# Antibody replacements against DNA polymerase-3 subunit alpha

The target was DNA polymerase-3 subunit alpha from *Arachidicoccus rhizosphaerae*, possibly a single domain of it.

Target sequence: MTCLGYLVCIKHTATKKDQRRLHFGNFLDPEGAWLDTVHFPDSAANFPFRGRGFYAFTGIVMEDFGVLTVSVTFMEKVGIKTG

Starting antibody Fv, numbered sequentially along each chain: VH: QVQLQESGAELVRPGASVKLSCKASGYTFALYFMNWVKQRPGQGLEWIGNIIPLFEYVNYNQKFKDKATLTVDKSSNTAYIQLSSPTSEDSAVYYCTREYLNHYYWGQGTTLTVSA VL: DIQLTQSPALMSASPGEKVTMTCSASSSGNYIYWYQQKPRSSPKPWIYLNSKLASGVPARFSGSGSGTSYSLTISSMEAEDAATYYCQQPYRLLTTFGGGTKLELK

Predicted starting complex, target first:
């Protein structure tokens, strides 16, 4: 799934297996619905969060107990203006 | 009730620039990727590129970078594909398509014929 | 560039036969989608995330695979399954289609 979303907040924690940090994103998706993302350590390192704003991302839609999350495999912030 | 309505069939001479349209309704046009796909008669699907209308941010298949230009008119919820210097190899059906989660919406396709 | 190679390009099957077609990716670790297309129609989503059936797809269809090798299987061919099947692989913000496998009723 490739999606545009607005990042509202970020959370992170250590993984149970190797103590490396997982990152979680809370996005508003194009429907205005909350969309939770999971960023495994390699993904978070390769495609870092860069603050609140719009991101274009691609990931795998996962469902756990009726709750949808997206495991992000690529992400970039869009609409970035420097100046 | 997402709908993607593409422009009607086109017949053009080689070299005459052509612009095909895809009018979207039933969703917030600016916030979704719009994709374009080419299919020559009796052949497979080729992804051309996509655009984020809000930012007019375009991603191209490298094969089509010098052939296709993707644009939008956000005020009319319309996506466009412009083909430069058409040849007979550009004769194809062109689809617009939009994805959200597991829902895929395809336009009906526009047949472009480039004839001598 | 990502390349998807589908095999065979053309195949035939009689009603009741098991059908298997393949899609090979040039890179590993991705997921793929499958589409069904009948003449004079736009492609329809068929299988997503390698193995999940799209809404309305008959249970005789299945998808499998991982890494660089993926397959679509029909456990028992029916006449309505005659169509062209495409695999698709997203990569970053881009995507690629395979060349298609045309399945004909024998």
């Amino acid at each position: 799934m490739t999606c545009l979303g607005y990042l509202v907040c970020i959370k992170h924690t250590a993984t149970k297996k190797d103590q490396r940090r997982l990152h979680f994103g809370n996005f508003l998706d194009p429907e205005g619905a909350w969309l939770d993302t999971v960023h495994f350590p390699d993904s978070a390192a390769n495609f870092p969060f860069r603050g609140r704003g719009f991101y274009a991302f691609t990931g795998i839609v996962m469902e756990d107990f009726g709750v949808l999350t997206v495991s992000v495999t690529f992400m970039e912030k869009v609409g970035i203006k420097t100046g | 009730q997402v709908q993607l309505q593409e422009s009607g069939a086109e017949l053009v001479r080689p070299g005459a620039s052509v612009k095909l349209s895809c009018k979207a309704s039933g969703y917030t046009f600016a916030l979704y990727f719009m994709n374009w796909v080419k299919q020559r008669p009796g052949q497979g699907l080729e992804w051309i590129g996509n655009i984020i209308p809000l930012f007019e941010y375009v991603n191209y298949n490298q094969k089509f970078k010098d052939k296709a230009t993707l644009t939008v008119d956000k005020s009319s919820n319309t996506a466009y594909i412009q083909l430069s210097s058409p040849t007979s190899e550009d004769s194809a059906v062109y689809y617009c398509t939009r994805e959200y989660l597991n829902h895929y919406y395809w336009g009906q396709g526009t047949t472009l014929t480039v004839s001598a | 560039d990502i390349q998807l190679t589908q095999s065979p390009a053309l195949m035939s099957a009689s009603p009741g036969e098991k059908v298997t077609m393949t899609c090979s990716a040039s890179s590993s670790g991705n997921y793929i989608y499958w589409y069904q297309q009948k003449p004079r129609s736009s492609p329809k989503p068929w299988i997503y995330l390698n193995s999940k059936l799209a809404s309305g797809v008959p249970a005789r269809f299945s998808g499998s695979g991982s890494g660089t090798s993926y397959s679509l299987t029909i456990s028992s061919m029916e006449a309505e399954d005659a169509a062209t099947y495409y695999c698709q692989q997203p990569y970053r913000l881009l995507t690629t289609f395979g060349g298609g496998t045309k399945l004909e009723l024998k």

All structures and outcomes here were computed from predicted interfaces rather than measured.

## Heavy-chain p.Tyr32Trp and light-chain p.Lys52Asp

The model rated this mutant far less likely to bind than the starting template and could not place it reliably. Heavy-chain Tyr32 had rested against target Pro30 and hydrogen-bonded to Glu31, while light-chain Lys52 had no stable contact. Tryptophan's bulk may have fitted poorly, though the charge reversal could also have mattered.

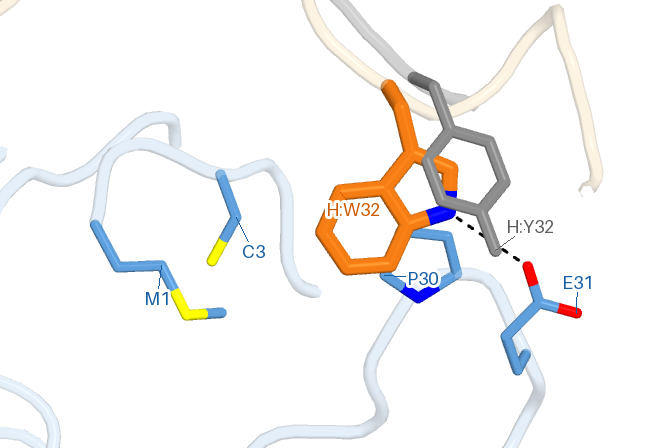
Heavy-chain p.Tyr32Trp near target Pro30 and Glu31, with the old side chain gray, the new one orange and target residues blue. The close-ups each come from a single predicted structure, whose polar contacts are dashed; the description keeps to bonds found in a majority of the models.

## Heavy-chain p.Phe33Pro and light-chain p.Leu49Gly

Predicted binding stayed about level, so the template was kept. Heavy-chain Phe33 had touched target Thr2, Cys3 and Ala56, whereas proline reached only Cys3. Light-chain Gly49 lost leucine's contact with target Ile60. New hydrogen bonds from heavy-chain Thr28 to target Glu31 may have compensated.

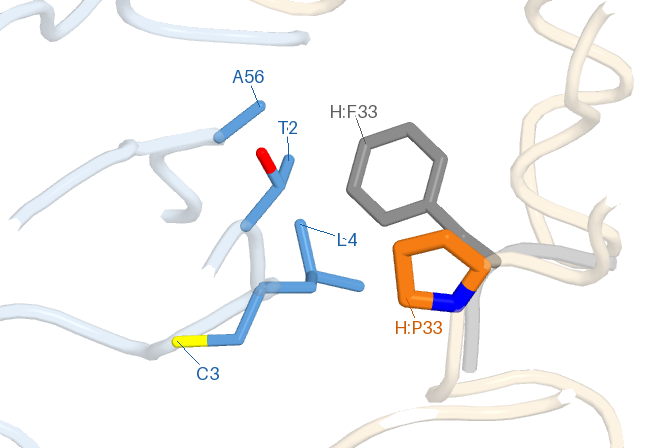
Heavy-chain p.Phe33Pro beside target Thr2, Cys3 and Ala56.

## Light-chain p.Tyr31Pro and p.Arg92Gly

These replacements made binding less likely, by the model. Proline still touched target Ile60 but lost tyrosine's hydrogen bonds to the Met1 and Gly59 backbone. Glycine preserved the backbone hydrogen bond to target Thr58, which needs no side chain, but gave up arginine's contact with Phe74.

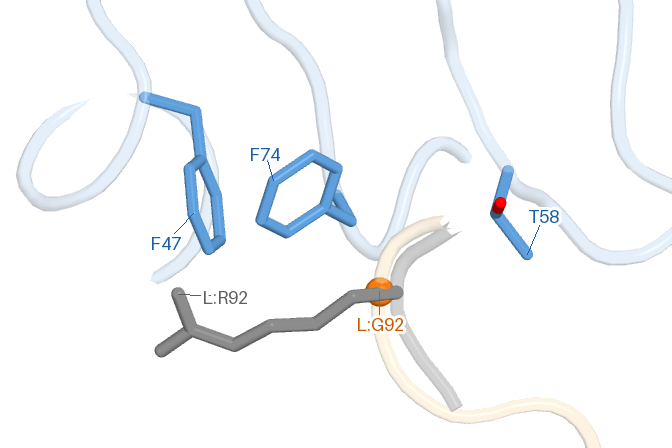
Light-chain p.Arg92Gly with target Phe47, Thr58 and Phe74.

## Heavy-chain p.Thr28Asn and p.Tyr32Asn

By the model, this mutant was more likely to bind, and it became the template. Thr28 had only grazed target Pro30, whereas Asn28 hydrogen-bonded through its backbone to Glu31. Asn32 retained tyrosine's Pro30 contact and Glu31 hydrogen bond.

Elsewhere, heavy-chain Arg98 formed a salt bridge with target Glu31, and heavy-chain Leu31 reached target Leu4. Removing the tyrosine ring may have let polar groups gather around the glutamate, although neither replacement was tested alone.

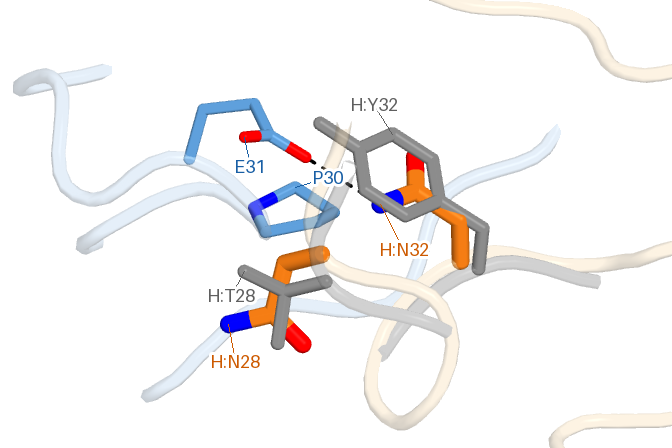
Heavy-chain p.Thr28Asn and p.Tyr32Asn beside target Pro30 and Glu31.

## Heavy-chain p.Tyr57Glu and light-chain p.Tyr31Arg

The modelled chance of binding hardly moved, and the template stayed. Heavy-chain Tyr57 had hydrogen-bonded to target Glu76 and leaned on Val78. Glutamate bonded to the target's Gly79 backbone instead, while heavy-chain Ile52 picked up Val78, perhaps making an even trade. Light-chain Arg31 touched target Ile60, by now tyrosine's only partner.

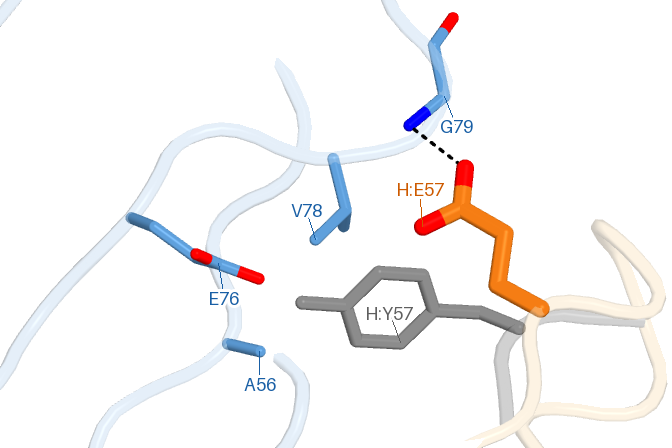
Heavy-chain p.Tyr57Glu near target Glu76, Val78 and Gly79.

## Heavy-chain p.Phe55Gln and light-chain p.Tyr31Lys

This pair lowered the predicted likelihood of binding. The ring of heavy-chain Phe55 had spanned target Leu4, Phe54, Val78 and Gly79, but polar glutamine reached only Val78. Light-chain Lys31 still met target Ile60, so uncovering that hydrophobic patch seemed the likelier cause.

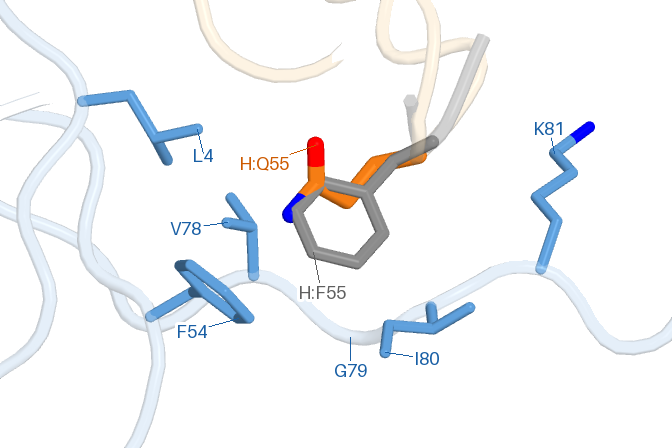
Heavy-chain p.Phe55Gln with target Leu4, Phe54, Val78 and Gly79.

## Heavy-chain p.Phe55Ile and light-chain p.Tyr31Leu

The model judged this mutant less likely to bind than the template. Light-chain Leu31 maintained the contact with target Ile60, while heavy-chain Ile55, like glutamine, held only target Val78. Hydrophobicity alone was apparently insufficient: the patch seemed to need the reach of a flat ring.

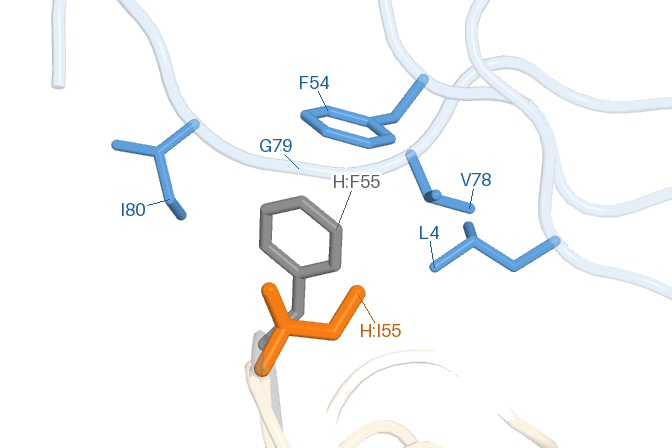
Heavy-chain p.Phe55Ile with target Leu4, Phe54, Val78 and Gly79.

## Heavy-chain p.Asn28Tyr and p.Glu99Tyr

Binding became less likely in the prediction. Tyr28 kept the backbone hydrogen bond to target Glu31 and also lay against that residue, while Tyr99 touched target Met1 as glutamate had. Heavy-chain Phe33 lost target Ala56, but the contacts offered no clear explanation.

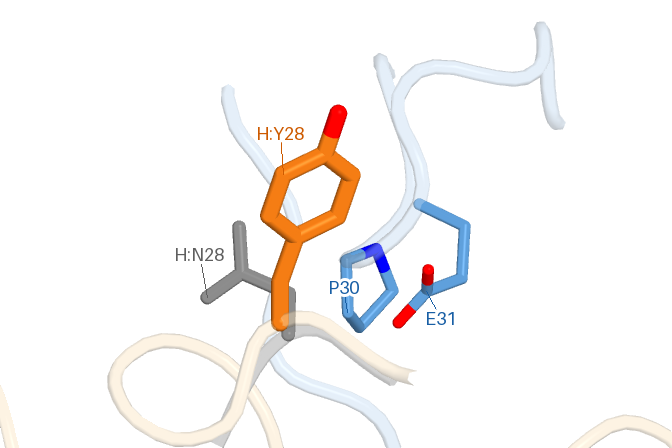
Heavy-chain p.Asn28Tyr beside target Pro30 and Glu31.

## Light-chain p.Leu49Arg and p.Leu93Asp

The computed likelihood of binding fell sharply, and no dependable pose emerged. Leu49 had only brushed target Val61, but Leu93 had nestled among target Ala56, Phe57, Phe74 and Glu76. Aspartate there would put a negative charge against nonpolar groups and near a glutamate, a plausible cause, though Arg49 may have contributed.

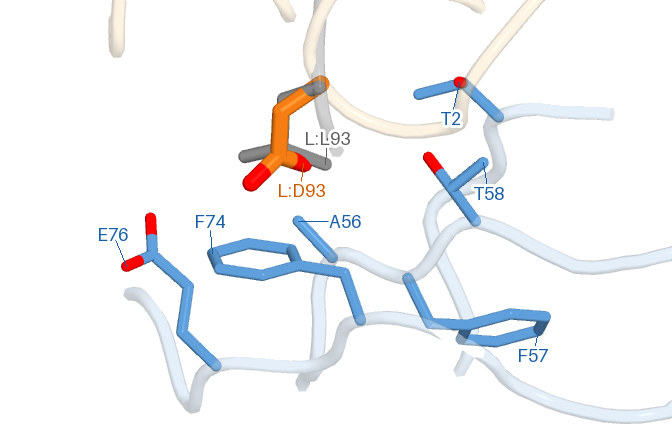
Light-chain p.Leu93Asp, laid onto the template's pose, among target Ala56, Phe57, Phe74 and Glu76.

## Heavy-chain p.Tyr57Pro and light-chain p.Arg92Tyr

This mutant was much less likely to bind, by the model, and its placement was uncertain. Proline could not reproduce tyrosine's hydrogen bond to target Glu76 and may have distorted CDR-H2. Light-chain Arg92 had lain against target Phe47 and Phe74, where a rigid ring might fit less easily than a flexible chain.

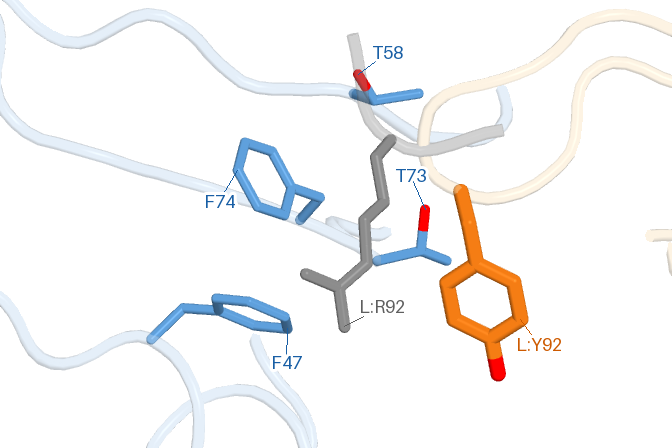
Light-chain p.Arg92Tyr near target Phe47, Thr58 and Phe74.

## Heavy-chain p.Leu31Val and p.Tyr57Asn

The prediction put this mutant's chance of binding below the template's. Valine kept leucine's contacts with target Leu4 and Pro30 but fell short of Phe54. Asn57 lost the hydrogen bond to target Glu76 and merely skimmed Val78 and Gly79. Unlike glutamate earlier, it found no substitute bond, so either shortening could have been costly.

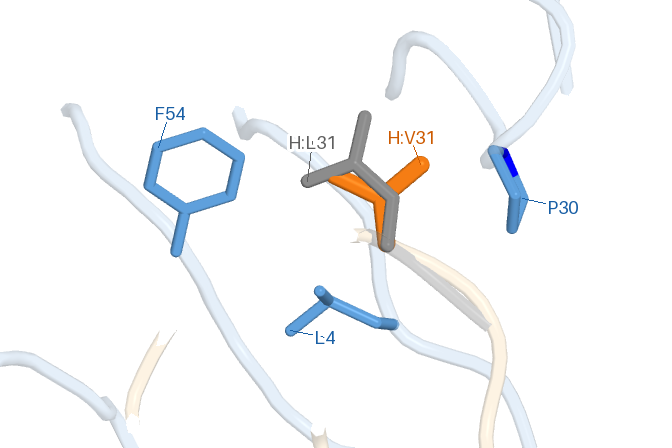
Heavy-chain p.Leu31Val with target Leu4, Pro30 and Phe54.

## Light-chain p.Tyr31Leu and p.Tyr33Arg

The model found this mutant about as likely to bind as the template, which was retained. Leu31 took over tyrosine's contact with target Ile60, and position 33 remained at the fringe of target Met1. Leucine's apparent harmlessness here pointed to heavy-chain p.Phe55Ile as the problem in their earlier pairing.

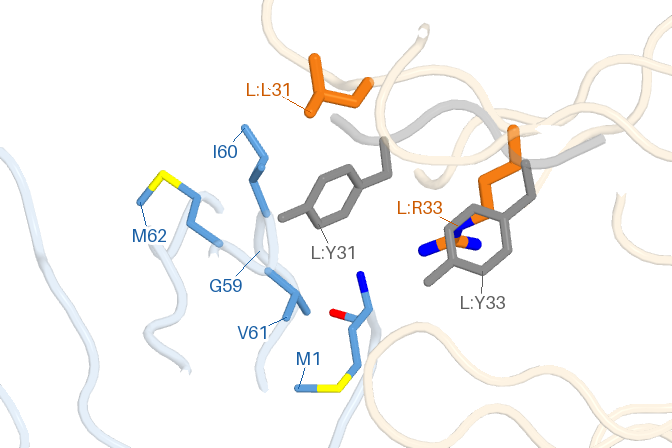
Light-chain p.Tyr31Leu and p.Tyr33Arg near target Met1, Gly59 and Ile60.

## Heavy-chain p.Leu101Gly and light-chain p.Asn30Ser

Predicted binding was essentially unchanged, as was the template. Heavy-chain Gly101 gave up leucine's contacts with target Met1 and Leu68, suggesting that they contributed little. Light-chain Ser30, like asparagine, scarcely reached target Ile60. The backbone hydrogen bond to target Thr58 passed from light-chain Arg92 to Leu93.

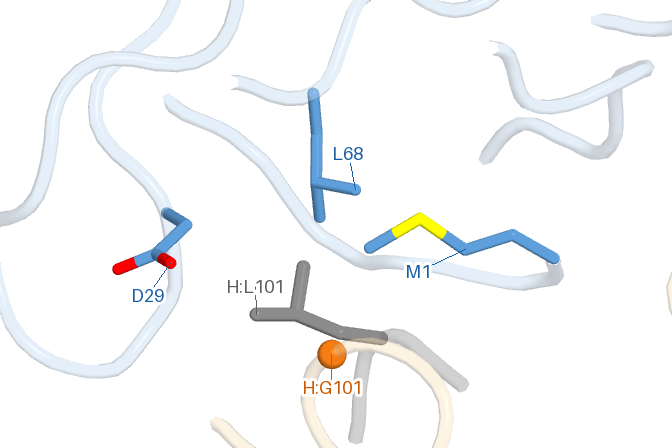
Heavy-chain p.Leu101Gly near target Met1, Asp29 and Leu68.

## Heavy-chain p.Leu101Asn and light-chain p.Arg92Lys

By the model, binding was about as likely as before, and neither replacement was kept. Heavy-chain Asn101 lost target Met1 and only grazed Leu68. Light-chain Lys92 lost target Phe47 but held Phe74, probably because its long hydrocarbon stem resembles arginine's. Light-chain Leu93 again took over the bond to target Thr58.

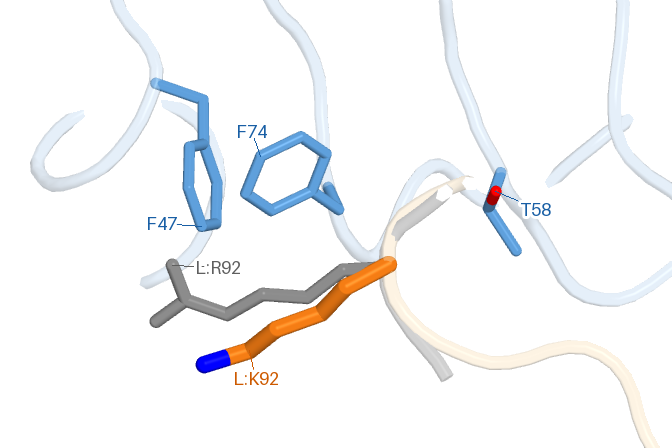
Light-chain p.Arg92Lys with target Phe47, Thr58 and Phe74.

## Heavy-chain p.Tyr104Ser and light-chain p.Tyr31Asn

This mutant was predicted to be more likely to bind and became the template. Light-chain Asn31 kept tyrosine's contact with target Ile60, added Val61 and hydrogen-bonded to the Val61 backbone. A short amide suits exposed backbone groups on a strand, which may explain the gain.

Heavy-chain position 104 had no stable target contact before or after, though an indirect effect remained possible. Heavy-chain Glu99 and Leu101 both let go of target Met1.

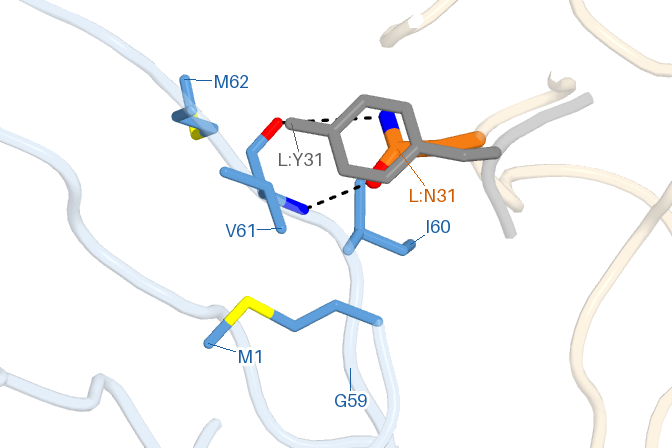
Light-chain p.Tyr31Asn beside target Gly59, Ile60 and Val61.

## The resulting antibody

The best design carried heavy-chain p.Thr28Asn, p.Tyr32Asn and p.Tyr104Ser with light-chain p.Tyr31Asn. By the model, it was far more likely to bind than the start, and its interface was confidently predicted.

Final sequence: VH: QVQLQESGAELVRPGASVKLSCKASGYNFALNFMNWVKQRPGQGLEWIGNIIPLFEYVNYNQKFKDKATLTVDKSSNTAYIQLSSPTSEDSAVYYCTREYLNHSYWGQGTTLTVSA VL: DIQLTQSPALMSASPGEKVTMTCSASSSGNNIYWYQQKPRSSPKPWIYLNSKLASGVPARFSGSGSGTSYSLTISSMEAEDAATYYCQQPYRLLTTFGGGTKLELK

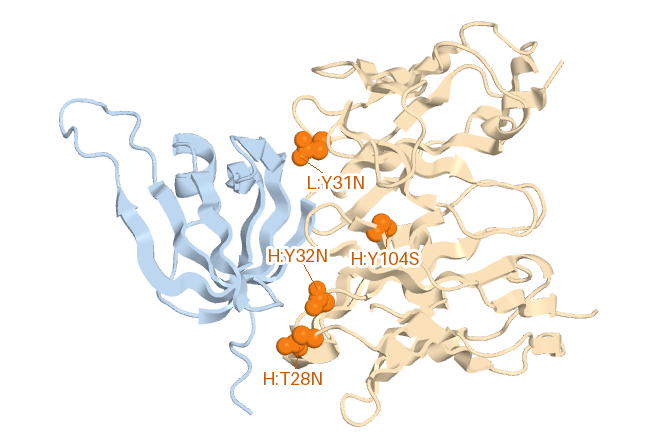
The final complex, with the target pale blue, the antibody pale orange and side chains that differ from the start as orange spheres.

## What this target wants

The predictions favored hydrophobic cover on the target's strands: an aromatic ring at heavy-chain 55 and leucine at heavy-chain 31 over target Leu4 and Phe54, with light-chain Leu93 against target Ala56, Phe57 and Phe74. Long, flexible arginine or lysine suited light-chain 92, and heavy-chain 57 fared best when it could hydrogen-bond to the target.

They also favored compact polar groups. Heavy-chain Asn28 and Asn32 joined Arg98 around target Glu31, and light-chain Asn31 met the target's Val61 backbone. Light-chain Lys52 ended in a salt bridge with target Glu63, while heavy-chain 101 tolerated change.

Every replacement came paired, so the cautions are inferences. The predictions argued against losing the ring at heavy-chain 55, tryptophan at heavy-chain 32, proline at heavy-chain 57, glycine or tyrosine at light-chain 92, and negative charge at light-chain 52 or 93.